The target is a fimbrial protein from Enterobacterales.

Target sequence: MNRIFLHITLLMLIFISSHSFSEQVEITITAKVIAKTCTISSGSSDFLVILAPGNFRDAAIGVPFSDSSFKIDLEDCSSNINTAHVTFRAESDPFMPNLLKIASDADSDATGVAIGLYDSNKKNIDIRSNSTDFIINHASAINSLHFSAAYLKTNDKALPGKVKSFAYFEISYD

Starting nanobody, numbered sequentially along the chain: EVQLVESGGGVVQPGGSLRLSCVASRIDFKLIMVAWYRQTPGNQRDWLATIPKSGMTVYADSVKGRFTVSRDNAKNTVYLQMNSLRPEDTALYYCRDLVYFYWGQGTLVTVSS

Predicted structure:
């Protein structure tokens, strides 16, 4: 009895530890500057967003289950500019077209998942058509534009694996 | 319109090397991301690597350590250096622009004795 309970408990602990699967979700974001009225900080021109492993097994379809914040820093904004408009572009997911498609390597990639981008209010940024507006604070040397990224299941046949996605952004001002 | 032209494909023995080129035109090349894909008959195109404007390249696990991507903005060109080639690397290789999503025509790589 006690040895059987100890083995079951140890097996459960091993399974729980195995659920902390060390998957790496990587999103490479790069800037495409069209108009030059603020300077994009060097750390925001081309950067990587990494999402921590989440509970893939229990995640519901369309519900974010791992997220990470990121920011775009603007410097030296012209005094006559009051608003910045950020547009993200990426290839859209074929099953949930508001989400970012992942890159696919047939051997090791996750399937049935996509990446969502979100504004500071946690509202999804539809990758097909979007604009997120920010008020420029001229009293600040740096204006930080806040976002988050998360990964989601897109169907009931989703399989875990490595996740990589790619996006770029453009900023316009008025 | 954007045009992407791959070149440098050919026949090589296992363990050999090839360098592919992707020349882009009618686009501001300094500002784009470029990716490499490959396709075997009857299969979907597999992503291999992406090089953003910074040059901080991301690789698929299947090619990491054997393939290297670089860019030469002065020549509007992305390179795929393929080393330690194996028969399973035999495929049609494509470059793709990840801003406007145009494909090149592909260049064939055959790895055989």
């Amino acid at each position: 009895m006690n040895r059987i309970f100890l083995h079951i408990t140890l097996l459960m602990l091993i399974f729980i530890s195995s659920h902390s699967f060390s998957e790496q979700v990587e999103i490479t974001i790069t800037a495409k500057v069209i108009a030059k009225t603020c300077t994009i900080s060097s750390g925001s021109s081309d950067f990587l967003v990494i999402l921590a492993p989440g509970n893939f097994r229990d995640a519901a379809i369309g519900v974010p289950f791992s997220d990470s914040s990121f920011k775009i820093d603007l410097e030296d904004c012209s005094s006559n500019i009051n608003t910045a408009h950020v547009t993200f572009r990426a290839e859209s997911d074929p099953f949930m077209p508001n989400l970012l498609k992942i890159a696919s390597d047939a051997d090791s990639d996750a399937t049935g998942v996509a990446i969502g981008l979100y504004d500071s209010n946690k509202k999804n940024i539809d990758i097909r058509s979007n604009s997120t507006d920010f008020i420029i604070n001229h009293a600040s040397a740096i204006n930080s534009l806040h976002f988050s990224a998360a990964y989601l299941k897109t169907n009931d046949k989703a399989l875990p694996g490595k996740v990589k996605s790619f996006a770029y952004f453009e900023i316009s001002y008025d | 319109e954007v045009q992407l032209v791959e070149s440098g494909g050919g026949v090589v023995q296992p363990g050999g090397s090839l360098r592919l080129s992707c020349v882009a035109s009618r686009i501001d090349f300094k500002l784009i991301m470029v990716a490499w894909y490959r396709q075997t008959p009857g299969n979907q195109r597999d992503w291999l690597a992406t090089i953003p404007k910074s040059g901080m390249t991301v690789y698929a696990d299947s090619v990491k350590g054997r393939f290297t991507v670089s860019r030469d903005n002065a020549k509007n060109t992305v390179y795929l250096q393929m080393n330690s080639l194996r028969p399973e690397d035999t495929a049609l290789y494509y470059c793709r622009d990840l801003v406007y999503f145009y494909w090149g025509q592909g260049t064939l790589v055959t790895v055989s004795s």

Every structure and every verdict on binding here comes from computation, not measurement.

The first step combines p.Leu31Val, p.Met33Ser, p.Val99Lys and p.Tyr100Phe in the nanobody. In CDR1, Leu31 rests against target Lys32, and Met33 against target Thr30, Phe166 and Ala167. In CDR3, Val99 touches target Tyr168, and Tyr100 hydrogen-bonds to target Lys32. The prediction places this variant below the starting design, which remains our reference, the best design so far. No reliable pose emerges. Losing nonpolar surface and a hydroxyl may both hurt, but the four effects cannot be separated.

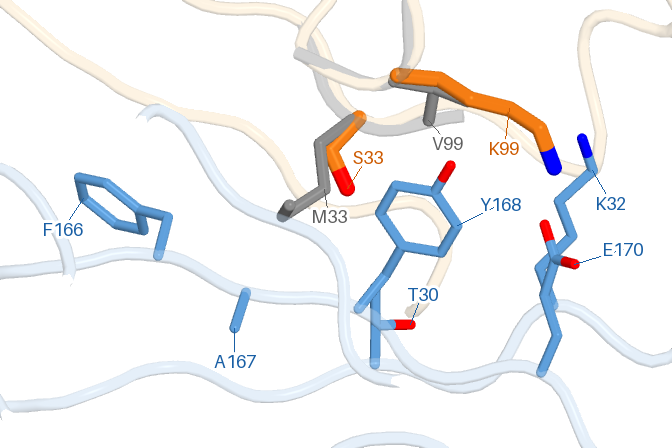
p.Met33Ser and p.Val99Lys near target Thr30, Phe166 and Tyr168, with old side chains gray, new ones orange and target residues blue. Here and below, any dashes link polar atoms that lie close in one sampled model; the text goes by what most predictions agree on, which may be fewer bonds.

Next, p.Tyr100Asp replaces the ring that hydrogen-bonds to target Lys32 with a short acid. The nanobody ends up with about the same predicted binding, so the reference stands. Asp100 forms a salt bridge with that lysine, apparently trading one polar contact for another of similar worth.

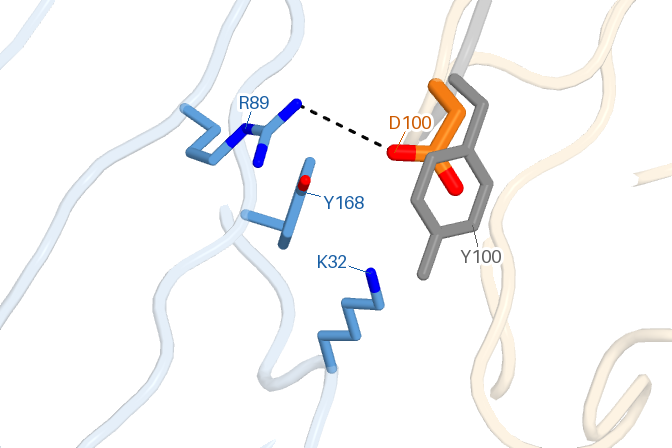
p.Tyr100Asp with target Lys32, Arg89 and Tyr168.

The third step brings together p.Met33Ser, p.Thr50Arg, p.Val58Trp and p.Val99Trp. Met33 and the CDR2 residues Thr50 and Val58 all touch target Phe166, Val58 also reaches target Lys164, and Val99 meets target Tyr168. The bottom line is poorer predicted binding, with no dependable pose. Three much larger side chains may crowd this surface, though no single mutation can be blamed.

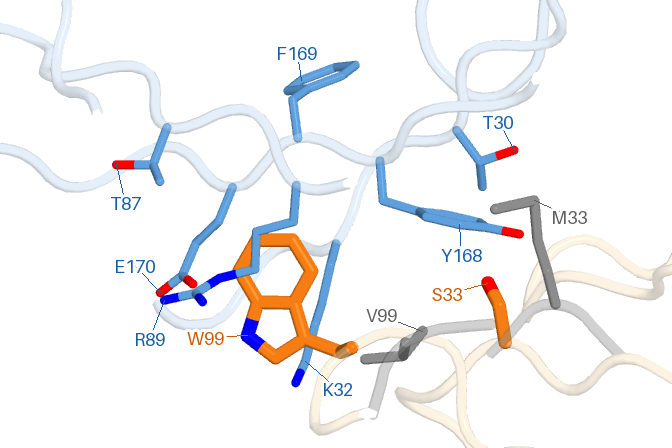
p.Val99Trp and p.Met33Ser near target Thr30, Lys32 and Tyr168.

With p.Ser54Arg we turn to a CDR2 serine that nestles against target Asp46, hydrogen-bonding through both backbone and side chain. The mutation seems to hurt binding in the model, and the complex cannot be placed with confidence. Arginine looks like a natural partner for aspartate, but it may be too long for such a close approach.

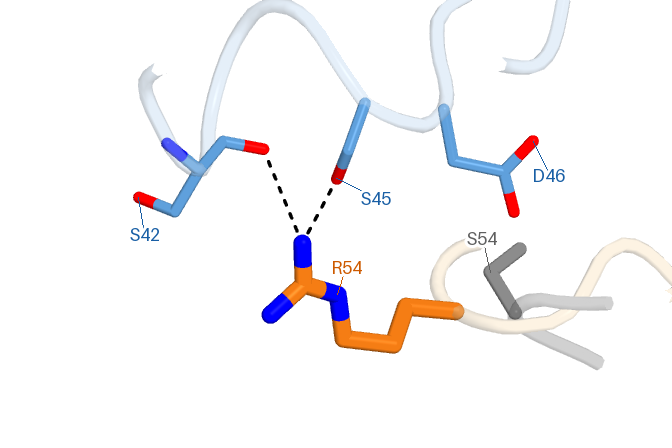
p.Ser54Arg with target Ser42, Ser45 and Asp46.

In p.Met33Arg, only the methionine lying on target Thr30, Phe166 and Ala167 changes. Computation ranks the variant below the reference, again without a trustworthy pose. Methionine is flexible and nonpolar, and a charged group probably fits badly on this uncharged patch.

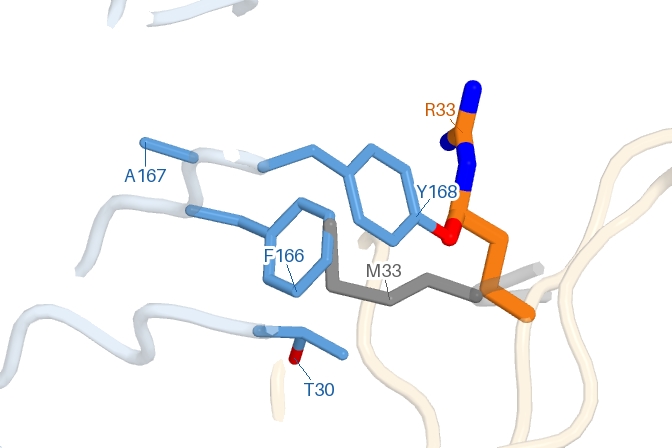
p.Met33Arg with target Thr30, Phe166, Ala167 and Tyr168.

The mutation p.Phe29Tyr adds a hydroxyl to a CDR1 residue that has no steady contact with the target. The nanobody comes out with far better predicted binding, and this becomes the reference. Tyr29 makes no steady contact either, but the interface shifts. The nanobody's Ile32 takes over from Leu31 against target Lys32, while its Lys53 loses a hydrogen bond to target Ser45 and its Leu98 leaves target Phe166. A change in loop shape is plausible, but the contacts do not explain the gain.

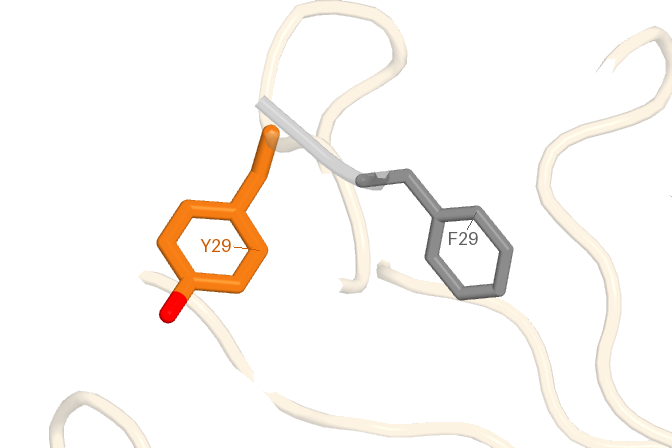
p.Phe29Tyr, with the old nanobody laid onto the new pose and no target residue close enough to draw.

The next step joins p.Pro52Leu, p.Lys53Ser and p.Ser54Gly in CDR2 with p.Tyr100Asp in CDR3. Going in, Pro52 touches target Thr30 and Asp46, Lys53 only grazes target Thr30, Ser54 bonds to target Asp46, and Tyr100 to target Lys32. The net result is improved predicted binding, and all four are carried forward.

Leu52 extends its reach to target Thr28, and Ser53 hydrogen-bonds to target Thr30 and the backbone of target Ala31. Gly54 keeps a backbone bond to target Asp46, now joined by the backbones of the nanobody's Gly55 and Met56. Asp100 has no steady partner this time, and some framework contacts with target Ser104 and Asp105 disappear. A better-seated CDR2 is the likely explanation, though the credit belongs to the group.

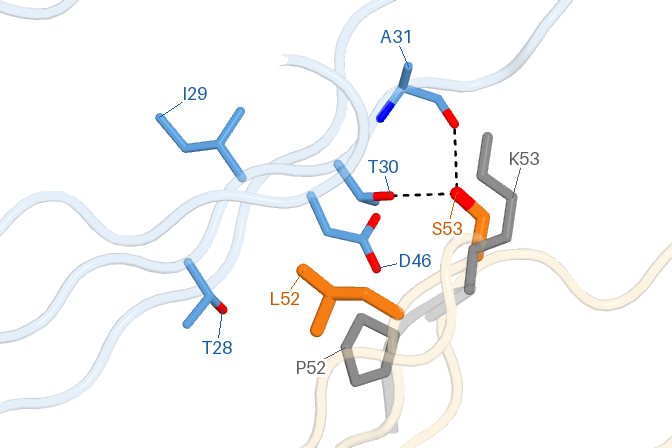
p.Pro52Leu and p.Lys53Ser with target Thr28, Thr30, Ala31 and Asp46.

Then p.Leu98Arg puts a charge on a CDR3 residue that, in this reference, is back against target Phe166. It appears to hurt predicted binding badly. Arg98 forms salt bridges with target Glu91 and Asp105, but the pose shifts, and the nanobody's Met33, Asp46 and Trp47 lose their contacts with target Ala167, Ala106 and Ala103, respectively. The new charge pairs apparently cannot make up for the disturbed nonpolar packing.

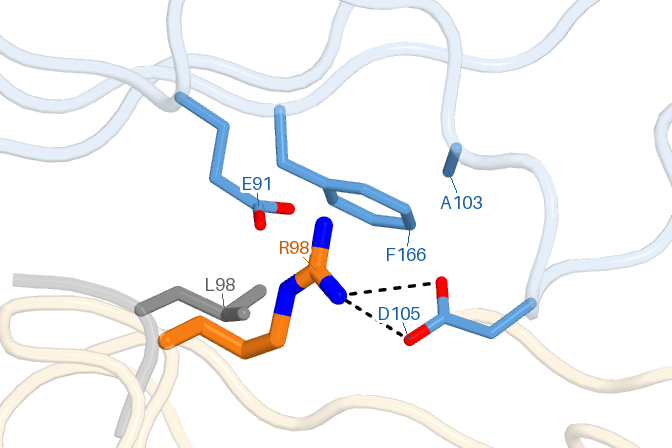
p.Leu98Arg with target Glu91, Ala103, Asp105 and Phe166.

Another step combines p.Ile32Leu, p.Gly55Leu, p.Tyr59Asn and p.Leu98Val. Ile32 lies against target Lys32, Gly55 bonds through its backbone to target Asp46, Tyr59 brushes target Lys164, and Leu98 covers target Phe166. The prediction puts this set far below the reference and finds no convincing pose. Replacing the glycine could distort CDR2, and valine may fall short of the target's ring, but neither idea is tested separately.

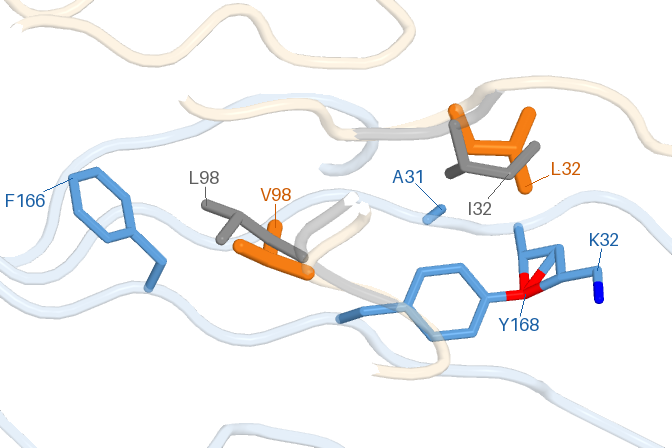
p.Ile32Leu and p.Leu98Val near target Lys32, Phe166 and Tyr168.

The CDR3 ring changed by p.Phe101Lys rests on target Ala90 and Glu91. The nanobody ends up binding far worse in the model, with no credible pose. Despite the nearby glutamate, a positive charge seems a poor substitute for nonpolar bulk.

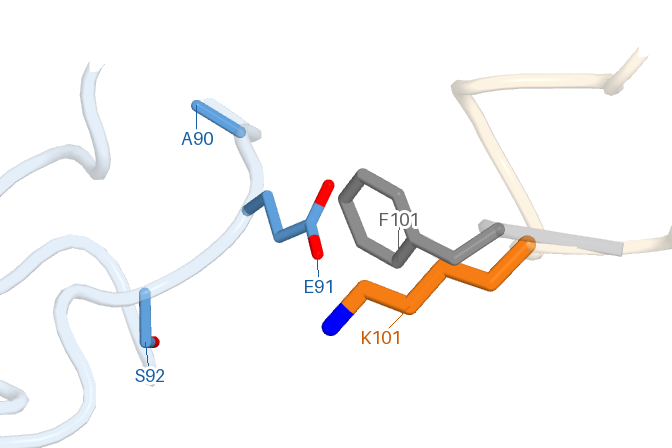
p.Phe101Lys with target Ala90, Glu91 and Ser92.

At the same site, p.Phe101Ser swaps the ring on target Ala90 and Glu91 for a small polar side chain. The bottom line is much poorer predicted binding. Ser101 has no steady contact, and the framework loses links to target Ser104, Ala106 and Asp107, although its Asp61 gains packing against target Lys162. A hydrophobic residue at 101 may help hold the wider interface in place.

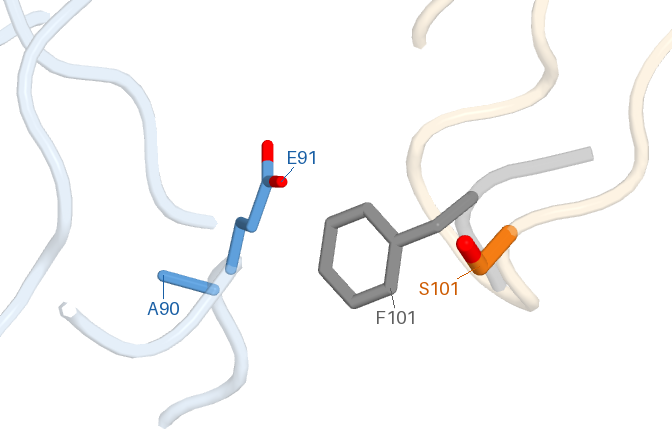
p.Phe101Ser with target Ala90 and Glu91.

Back in CDR2, p.Ser53Asn alters the serine that hydrogen-bonds to target Thr30 and the backbone of target Ala31. It seems to help binding in the prediction, and the variant becomes the reference. Asn53 keeps the bond to target Ala31, packs against target Thr30 and bonds to that threonine through its own backbone. A slightly larger polar residue probably fits this strand more snugly.

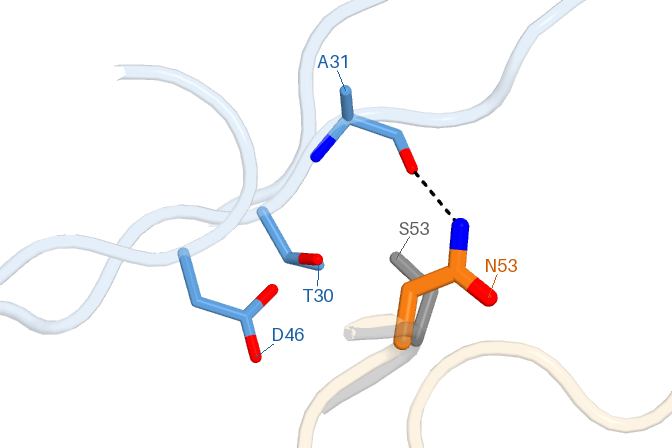
p.Ser53Asn with target Thr30, Ala31 and Asp46.

Next door, p.Gly54Ser restores the original serine where glycine makes a backbone bond to target Asp46. Modelling ranks it below the reference. Ser54 touches the aspartate and bonds to it through its side chain, and the nanobody's Asp100 gains a salt bridge with target Arg89. But the backbone bond at 54 goes, and Asn53 loses its hold on target Thr30. Glycine's small size and flexibility may be what lets both CDR2 residues settle.

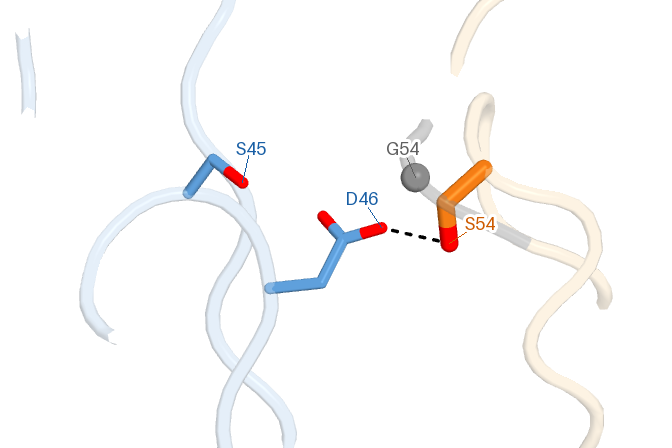
p.Gly54Ser with target Ser45 and Asp46.

Another reversion, p.Asn53Lys, replaces the asparagine bonded to target Thr30 and Ala31. Here the nanobody comes out with weaker predicted binding. Lys53 merely skims those residues and target Lys32 and Asp46, and the framework's Ser62 loses a hydrogen bond to target Asp107. The long side chain seems unable to reproduce the close bonds that serine and asparagine make.

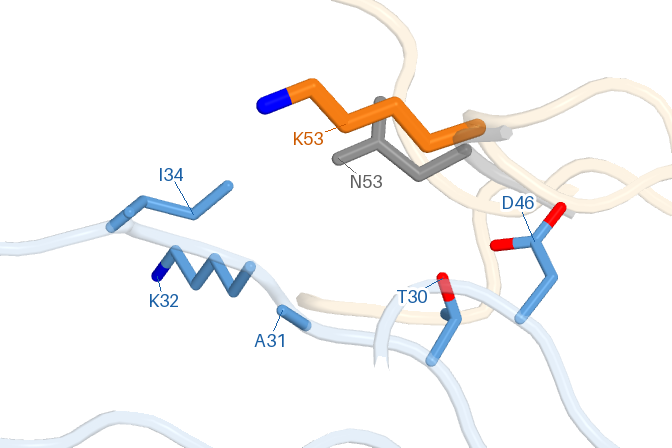
p.Asn53Lys with target Thr30, Ala31, Lys32 and Asp46.

With p.Phe101Leu, the ring against target Ala90 and Glu91 gives way to a branched aliphatic side chain. The verdict is improved predicted binding, making this the reference. Leu101 touches only target Glu91, and the nanobody's Leu52 lets go of target Asp46, so the contacts do not explain the gain. Alongside the lysine and serine results, it suggests that position 101 needs hydrophobic bulk but not an aromatic ring.

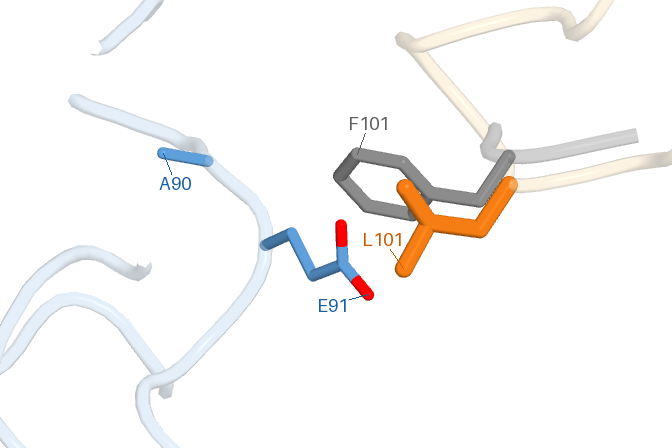
p.Phe101Leu with target Ala90 and Glu91.

In CDR1, p.Ile32Tyr enlarges the residue lying against target Lys32. The model suggests that it hurts binding severely. Tyr32 still packs against the lysine and the nanobody's Leu52 regains target Asp46, but its Asn53 loses the backbone bond to target Thr30. The ring may nudge the neighboring loop, though these small changes hardly account for so large a drop.

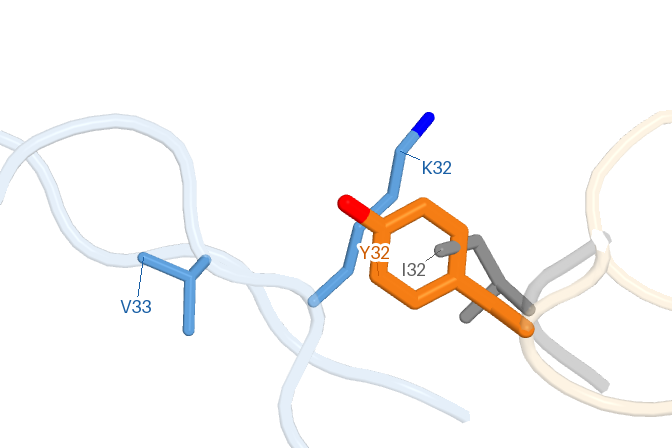
p.Ile32Tyr with target Lys32 and Val33.

Now p.Asn53Lys is tried on the reference carrying Leu101, again replacing the residue bonded to target Thr30 and Ala31. The prediction places it far below the reference. Lys53 makes only glancing contacts, and the framework's Arg45 loses a backbone bond to target Ser104. The same pattern in two backgrounds supports a preference for a short polar residue here.

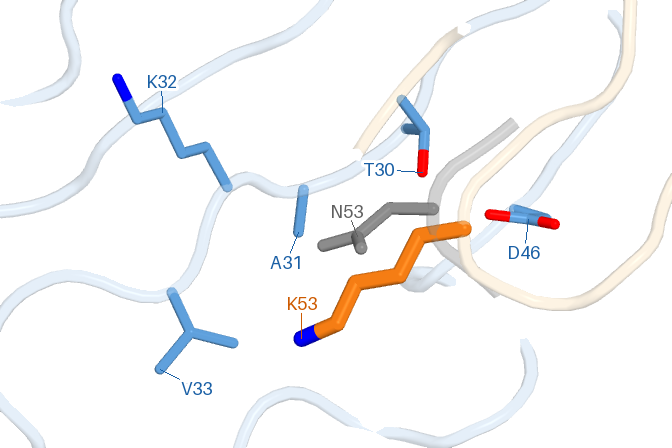
p.Asn53Lys with target Thr30, Ala31, Val33 and Asp46.

On that same reference, p.Gly54Ser replaces the glycine whose backbone bonds to target Asp46. The nanobody ends up with far worse predicted binding. Ser54 again meets the aspartate with its side chain while Asn53 comes away from target Thr30, and the framework's Arg45 loses its bond to target Ser104. Even a small side chain at 54 appears to unsettle this version of the loop.

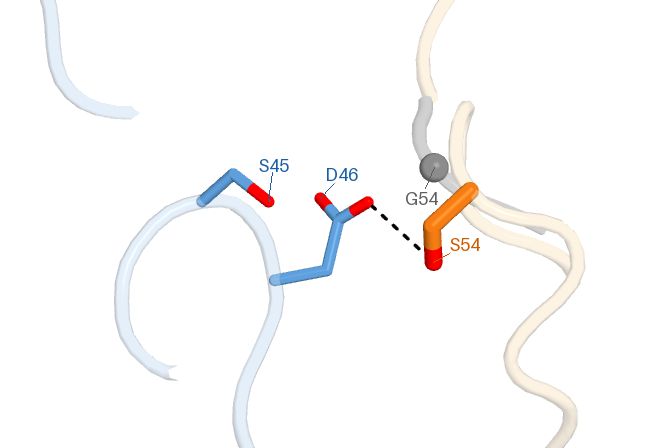
p.Gly54Ser beside target Ser45 and Asp46.

The best design overall is the reference reached with p.Phe101Leu. It carries p.Phe29Tyr, p.Pro52Leu, p.Lys53Asn, p.Ser54Gly, p.Tyr100Asp and p.Phe101Leu, has a confidently modelled interface, and is predicted to bind far better than the starting nanobody.

Final sequence: EVQLVESGGGVVQPGGSLRLSCVASRIDYKLIMVAWYRQTPGNQRDWLATILNGGMTVYADSVKGRFTVSRDNAKNTVYLQMNSLRPEDTALYYCRDLVDLYWGQGTLVTVSS

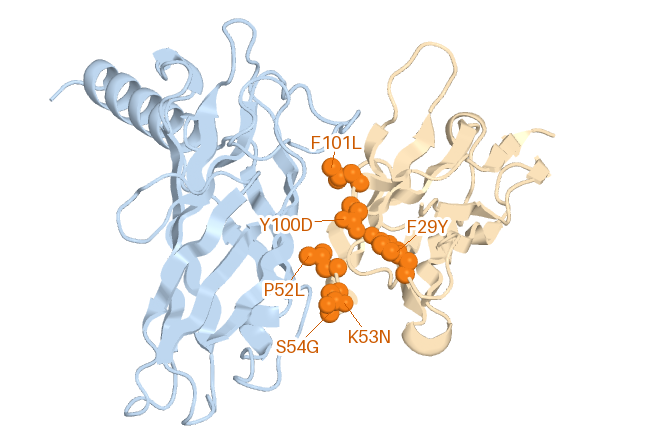
The whole final complex, with the target pale blue, the nanobody pale orange and side chains that differ from the start as orange spheres.

So what does this target want? The predictions favor uncharged, mostly hydrophobic cover for target Phe166 and Tyr168, supplied by the nanobody's Met33, Trp47, Thr50, Val58, Leu98 and Val99. Along target Thr28 to Ala31 and Asp46, they favor a close-fitting CDR2, with leucine packing at 52, a short polar residue at 53, preferably asparagine, and glycine at 54, whose backbone joins those of 55 and 56 in bonding to the aspartate.

Elsewhere on the nanobody, they favor isoleucine over tyrosine at 32, leucine at 101 and, for reasons the contacts leave open, tyrosine at 29. Position 100 accepts either tyrosine or aspartate. The nanobody's Arg96 pairs with target Glu91, and its framework residues 45 to 47, 61 and 62 hold target Ala103 to Asp107 and Lys162, although none of these is tested by mutation.

What the predictions most consistently discourage is adding a long, positively charged side chain. Arginine or lysine at nanobody position 33, 53, 54, 98 or 101 lowers predicted binding, even with an acidic target residue close by. Preserving nonpolar packing and close backbone hydrogen bonds looks more valuable here than adding a salt bridge.